# Tuning a minibinder against a thioesterase

A tyrosine on one strand of the target, a thioesterase from Verrucomicrobiota, did double duty in the starting complex: it offered a 69-residue minibinder both a packing surface and a backbone hydrogen bond. All structures and binding changes here came from computed predictions of each variant's interface, not from measurements.

Target: MFYDTDAAGVVHNIAYLRFIEKNRTLLASELGLNYKEMATSGIYGAVIRIEIDYRRPGLLGDNLKVRGWLDSVKRVKFWCGFEIFRADDNQILVASKQELALVKMPEAKPTRLPPDLKEYIKE

Starting binder: MERLLKAKAWPEGDLYKIILIVENEKGEKEVRKYEIPLKEFLKSDEPSRYQIKDKNGEPLIGFPPFFLI

A model of the two together, with the target as the first chain:
Amino acid sequence: MFYDTDAAGVVHNIAYLRFIEKNRTLLASELGLNYKEMATSGIYGAVIRIEIDYRRPGLLGDNLKVRGWLDSVKRVKFWCGFEIFRADDNQILVASKQELALVKMPEAKPTRLPPDLKEYIKE
Amino acid sequence: MERLLKAKAWPEGDLYKIILIVENEKGEKEVRKYEIPLKEFLKSDEPSRYQIKDKNGEPLIGFPPFFLI
């Protein structure tokens, strides 16, 4: 069995979440969040809330792309949206909304977000 | 084969709560609910996900082990 598809060639649900996670790391960089620098200070990104809608199945061989954006910021939390779409026809297969925070370890204490983060909110 | 339509996961108290909406083999929608102690994610020493599987043992969804609140 392939981790990314089932026996019928349908993309596995776990694979979509992994694609989003990779995009979220790239998005964090675009937002000016340097994960390497943060980790040296004991600060990590934490995914608090996940919502995922599996609208259409993807098939083995589909050319899938992920786009992600900063949706909103409120106090110590920020919300990101993600879409996985098929490049050939731009059909959206999966949509997700995720709530994130930056936390200081080992205390697991939410930390202040960069004050300019709101400037990256997608229109 | 069962098909996952929607997943939501969020913290409440000491628990991480998960709701799945699954379409079963008859095409009927089922709501499945799970509650996991938050500290169980903190104890994982492997990069494996917390997996929820269908009745045939096939993964429906896997949540990352680095889930912090």
């Amino acid at each position: 069995m392939f981790y990314d598809t089932d026996a019928a060639g349908v993309v596995h649900n776990i694979a979509y979440l992994r694609f989003i996670e990779k995009n979220r790391t790239l998005l964090a960089s675009e937002l000016g969040l340097n994960y390497k620098e943060m980790a040296t200070s004991g600060i990590y990104g934490a995914v608090i809330r996940i919502e995922i809608d599996y609208r259409r199945p993807g098939l083995l061989g589909d050319n899938l792309k992920v786009r992600g954006w900063l949706d909103s910021v409120k106090r110590v939390k920020f919300w990101c949206g993600f879409e996985i779409f098929r490049a050939d026809d731009n059909q959206i297969l999966v949509a997700s909304k995720q709530e994130l925070a930056l936390v200081k370890m080992p205390e697991a204490k939410p930390t202040r977000l960069p004050p300019d983060l709101k400037e990256y909110i997608k229109e | 084969m069962e098909r996952l339509l929607k997943a939501k996961a969020w913290p409440e108290g000491d628990l991480y709560k998960i709701i799945l909406i699954v379409e079963n083999e008859k095409g009927e929608k089922e709501v499945r609910k799970y509650e996991i102690p938050l500290k169980e994610f903190l104890k994982s020493d492997e990069p494996s996900r917390y997996q929820i599987k269908d009745k045939n043992g096939e993964p429906l969804i896997g949540f990352p082990p680095f889930f912090l609140i």

That tyrosine was target Y54. Binder L4 rested against it, while binder L5, A7 and A9 paired backbone to backbone with target Y54, I52 and I50. Below, residues are the binder's unless marked as the target's, and each variant was built on the incumbent, the best design so far.

## Variant 1

Relative to the start, L4K+K6H+R49M+F67E seemed to strongly disfavor complex formation in the prediction. No reliable pose emerged. The swaps altered L4 and both salt-bridging residues, K6 (to target D53) and R49 (to target E21), so there were several possible causes.

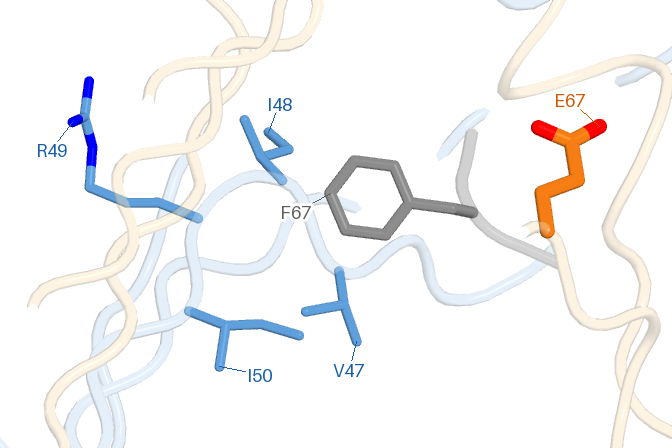
F67E laid onto the earlier pose, with the old side chain gray, the new one orange and target V47, I48, R49 and I50 blue. Dashes in these pictures mark polar contacts in a single prediction; a bond that most other predictions lack is treated as absent in the text.

## Variant 2

The prediction for L4K+F63Y was severely impaired binding, again without a dependable pose. L4 had packed against target N13 and Y54, while F63 had only grazed target L17 and I50. The recurrence of L4K suggested that a charge suited this spot poorly, though it was never tested alone.

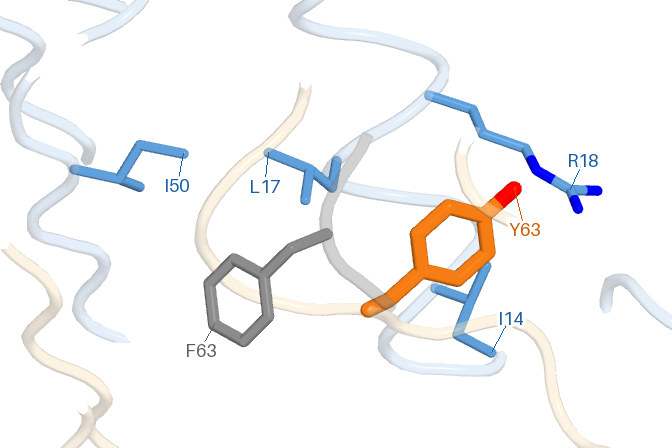
F63Y laid onto the earlier pose, near target I14, L17, R18 and I50.

## Variant 3

E58Y+P59D+I61N+I69A likely made a looser binder, as modelled. D59 kept little of proline's contact with target I14, N61 left the interface, and L60 lost its backbone hydrogen bond to target N13. A69 only brushed target Y35. Aspartate at 59 and asparagine at 61 may have been poor partners for a hydrophobic patch.

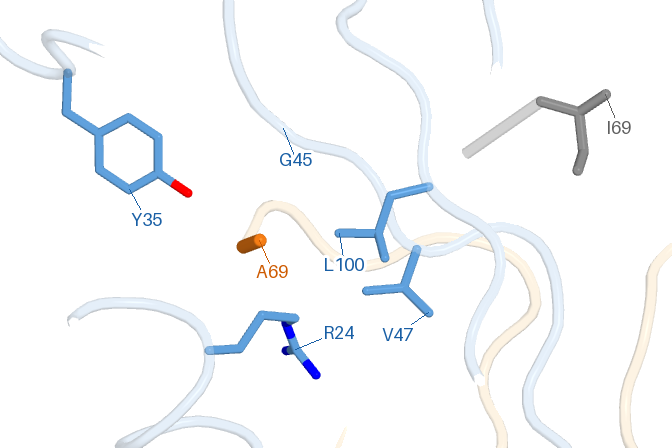
I69A near target R24, Y35 and V47, with the old binder laid onto the new pose.

## Variant 4

After P59N+G62A, the binder was predicted to hold the target more tightly, and this variant became the incumbent. N59 kept the contact with target I14, and A62 settled against that same residue, which glycine had only skimmed. F67 also gained packing against target A46. Alanine's methyl group plausibly filled a small gap, but the two swaps were not separated.

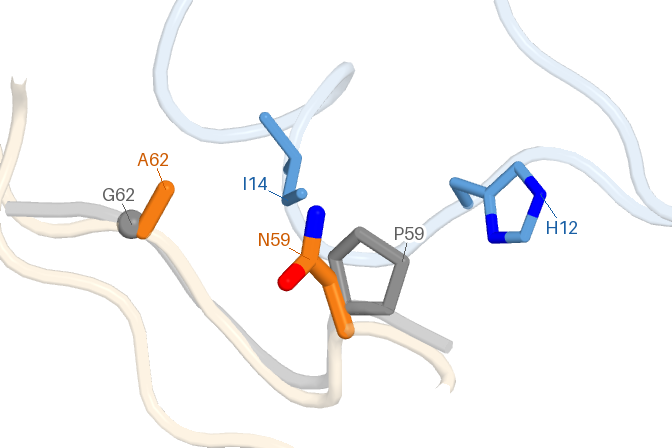
G62A and P59N beside target H12 and I14.

## Variant 5

L4Q+A7H+L60N+P64W probably impaired binding badly, going by the prediction. Q4 added a hydrogen bond to target N13 and H7 preserved the strand pairing, but N60 lost its hold on target N13. Bulky W64 lay against target L17 and E21 instead of target I50, and F66 lost its backbone bond to target V47, suggesting a displaced C-terminal loop.

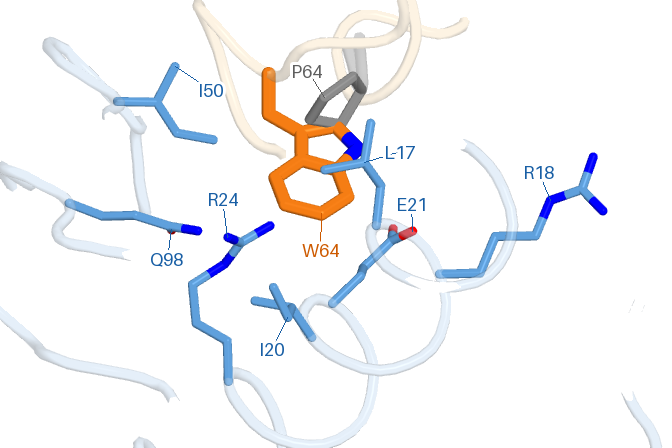
P64W among target L17, E21, R24 and I50.

## Variant 6

Against the incumbent, L60S+F67W appeared to disfavor the modelled complex. S60 made its backbone bond to target I14 rather than N13. Phenylalanine at 67 had nestled against target A46, V103 and M105, whereas tryptophan, perhaps too large, merely grazed target G45. The salt bridge from R49 to target E21 also disappeared.

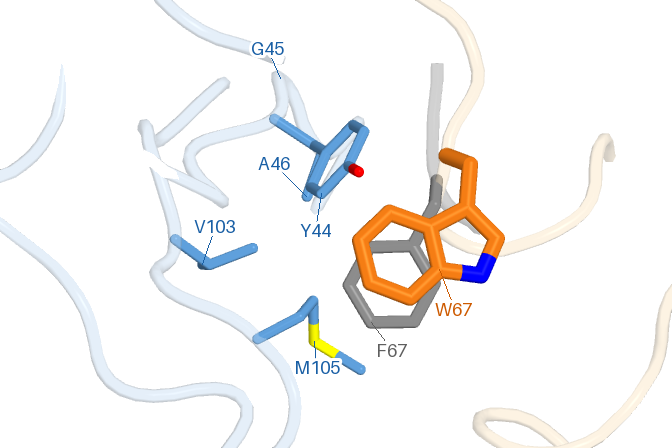
F67W near target G45, A46, V103 and M105.

## Variant 7

For K6H+R49W+L60N+I61F, the computed result was much poorer binding. The original residues had contacted target D53, R18, E21, N13 and L17 between them. With no trustworthy pose, the damage could not be traced to any one swap.

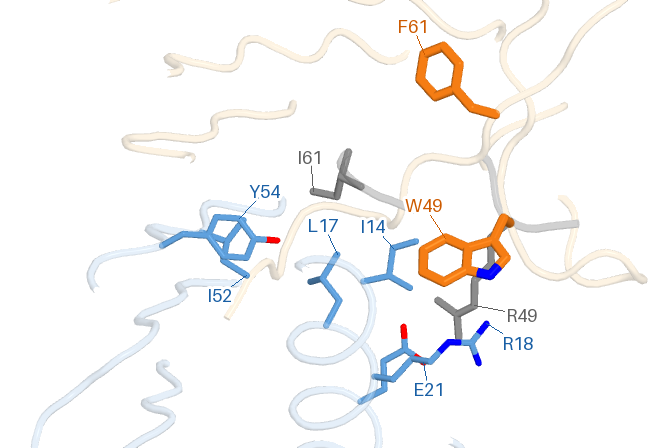
R49W and I61F laid onto the earlier pose, near target I14, L17, R18 and E21.

## Variant 8

K6R+I61L was expected to give a looser binder. Locally, little looked amiss: R6 formed a salt bridge with target D53, and L61 still met target L17. However, R49 lost its bridge to target E21 and P64 left target I50, so these conservative swaps may have acted indirectly.

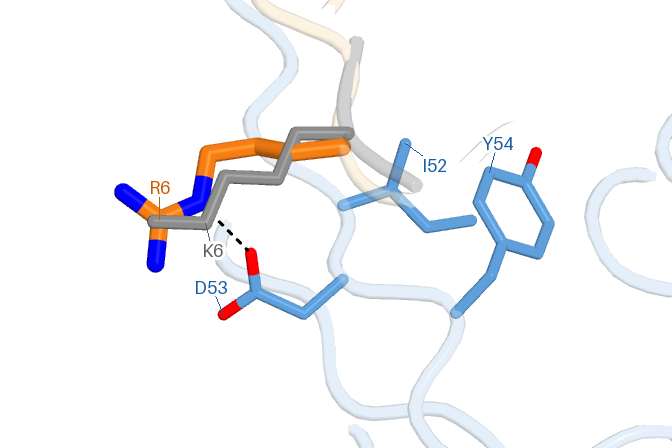
K6R beside target I52, D53 and Y54.

## Variant 9

With F66Y+L68I, the modelled binder gripped more tightly, and both swaps were carried forward. Y66 retained phenylalanine's packing along target A46, V47 and I48, and its backbone bond to target V47. I68 kept leucine's contacts and also reached target Y35, so its different branching may have fitted better. N59 gained a backbone hydrogen bond to target H12.

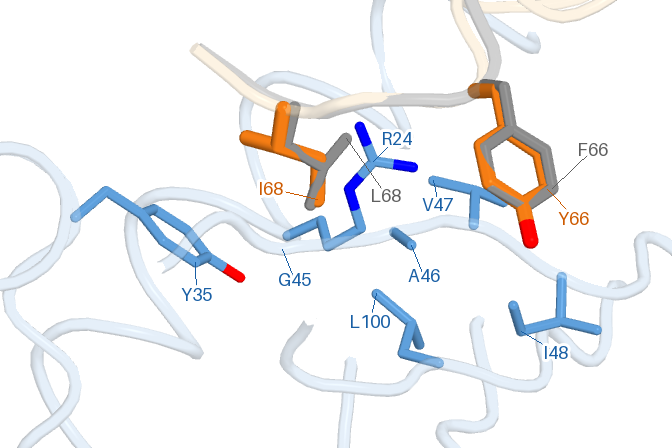
L68I and F66Y against target R24, Y35, G45, A46, V47 and I48.

## Variant 10

K6R+A9Q probably weakened binding a great deal, by the calculation. R6 kept the salt bridge to target D53, and Q9 kept its backbone bond to target I50 while adding packing there. The losses lay elsewhere: N59 with target H12, P64 with target E21, and I68 with target Y35. Larger side chains on the pairing strand may have shifted the binder.

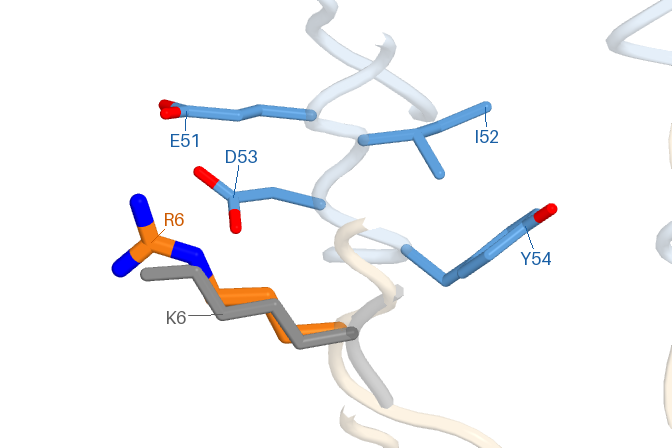
K6R alongside target E51, I52, D53 and Y54.

## Variant 11

Y16F+E46R seemed to work heavily against complex formation in the model. Position 16 had only marginal contact before and after. E46, though, had formed a salt bridge with target R18, and R46 found no stable partner, possibly because like charges repel. N59 also lost its contacts with target H12 and I14.

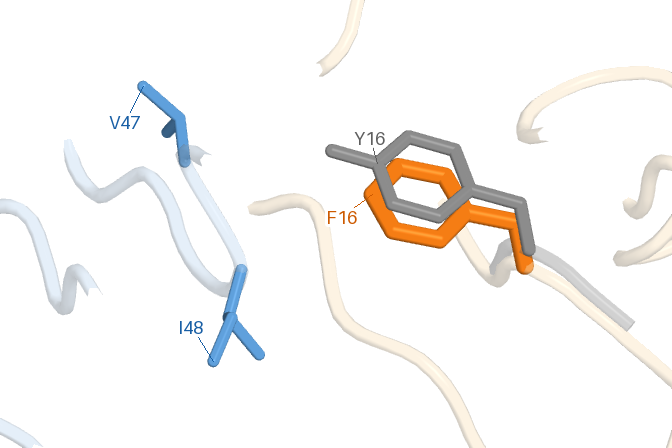
Y16F near target V47 and I48.

## Variant 12

The prediction for P11I+Y50L+N59I+F67P was impaired binding. I11 gained a backbone bond to target I48, I59 packed against target H12 and I14, and L50 stayed off the interface. P67 leaned on target V47, but Y66 lost both its packing and its backbone bond there. Proline may have bent the loop out of its pairing geometry.

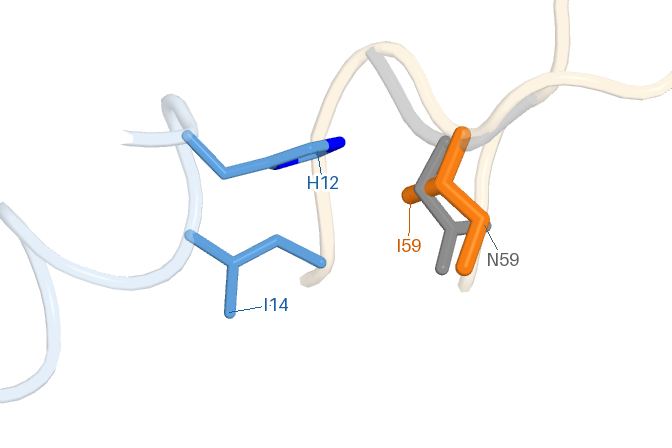
N59I beside target H12 and I14.

## Variant 13

A62S+Y66L likely loosened the binder, according to the model. S62 still touched target I14, though with a more polar side chain. L66 kept the backbone bond to target V47 but lost the ring's packing across target A46 to I48, which a flat aromatic probably covered better.

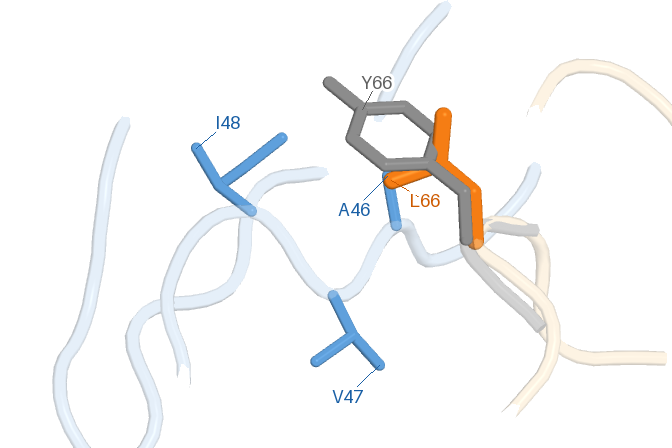
Y66L next to target A46, V47 and I48.

## Variant 14

After K6L+K8H, the predicted hold on the target was far looser, and no credible pose remained. The two lysines had faced target D53 and E51. Leucine and a mostly neutral histidine presumably removed the charge complementarity along that acidic stretch.

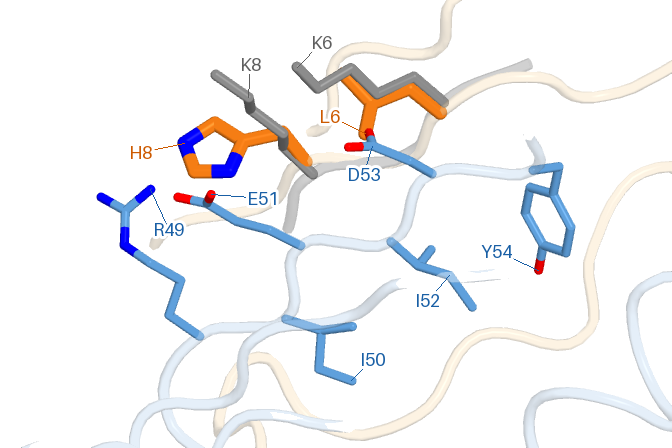
K6L and K8H laid onto the earlier pose, along target R49 to Y54.

## Variant 15

P11I+L42M+Y50L+I69Q probably improved binding, as computed, and became the incumbent. Unlike proline, isoleucine has a backbone NH, and I11 extended the strand pairing to target I48 while still packing against it. M42, L50 and Q69 made no lasting contacts, and F67 met target Y44 in place of I69.

P11I was the most plausible contributor, though it was not isolated. P11I and Y50L had also appeared in variant 12, which pointed to N59I or F67P as the trouble there.

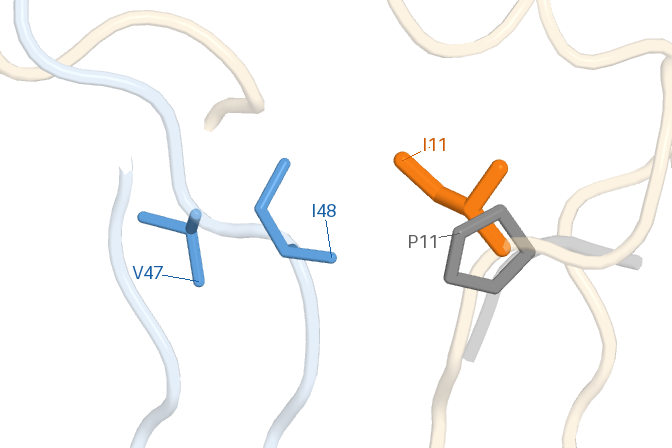
P11I beside target V47 and I48.

## Variant 16

K8R+E46G seemed to leave predicted complex formation about unchanged, so the incumbent stayed. R8 gained a hydrogen bond to the backbone of target I52 and took over K6's salt bridge with target D53. G46 gave up the bridge to target R18. Either gains and losses cancelled, or that bridge mattered little.

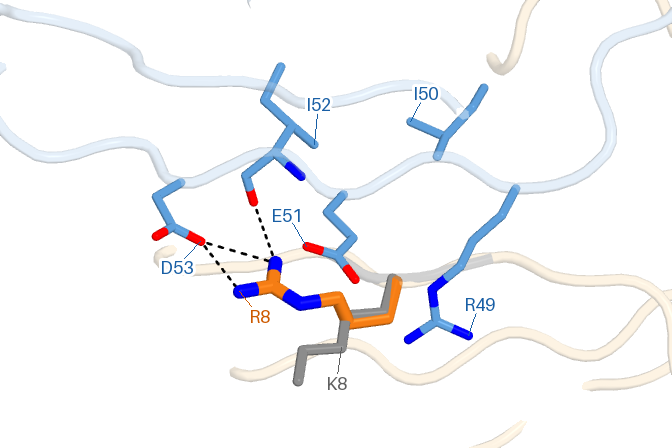
K8R alongside target R49 to D53.

## Variant 17

For A9V+Y66M, the model indicated greatly impaired binding. V9 kept its backbone bond to target I50 and added packing there. M66 touched target V47 and I48 but lost the backbone bond to target V47, and E46 lost its bridge to target R18. A loosened loop, crowding at position 9, or both could have been responsible.

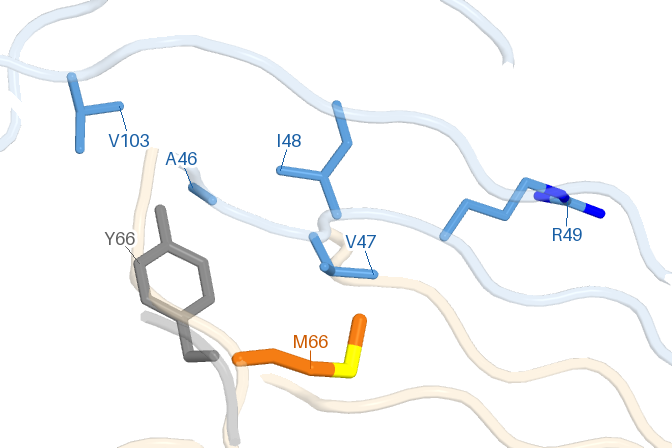
Y66M near target A46, V47, I48 and V103.

## What this target wants

The best design overall was variant 15, predicted to bind far better than the start. It carried P11I+L42M+Y50L+P59N+G62A+F66Y+L68I+I69Q.

Final binder: MERLLKAKAWIEGDLYKIILIVENEKGEKEVRKYEIPLKEFMKSDEPSRLQIKDKNGENLIAFPPYFIQ

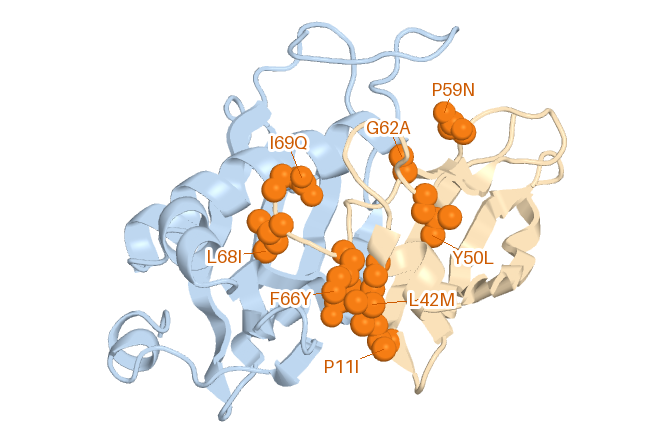
The final complex, with the target pale blue, the binder pale orange and side chains that differ from the start as orange spheres.

The predictions favored extensive backbone pairing: binder positions 5, 7, 9 and 11 along target Y54, I52, I50 and I48, and positions 66 and 68 against target V47 and G45. On the binder's first strand, they favored leucine at 4, lysine at 6, a positive side chain at 8, a small alanine at 9 and isoleucine at 11.

Against the target's helical residues, they favored L60, I61, A62 and P64, with R49 bridging to target E21. In the binder's tail, they preferred an aromatic ring at 66, phenylalanine at 67 and a branched hydrophobic side chain at 68.

They disfavored variants with polar residues at 4 or 60, neutral residues at 6 and 8, extra bulk at 9 or 64, a positive charge at 46, no ring at 66, or a replacement for F67. Every variant combined swaps, so these preferences for single positions remained inferences.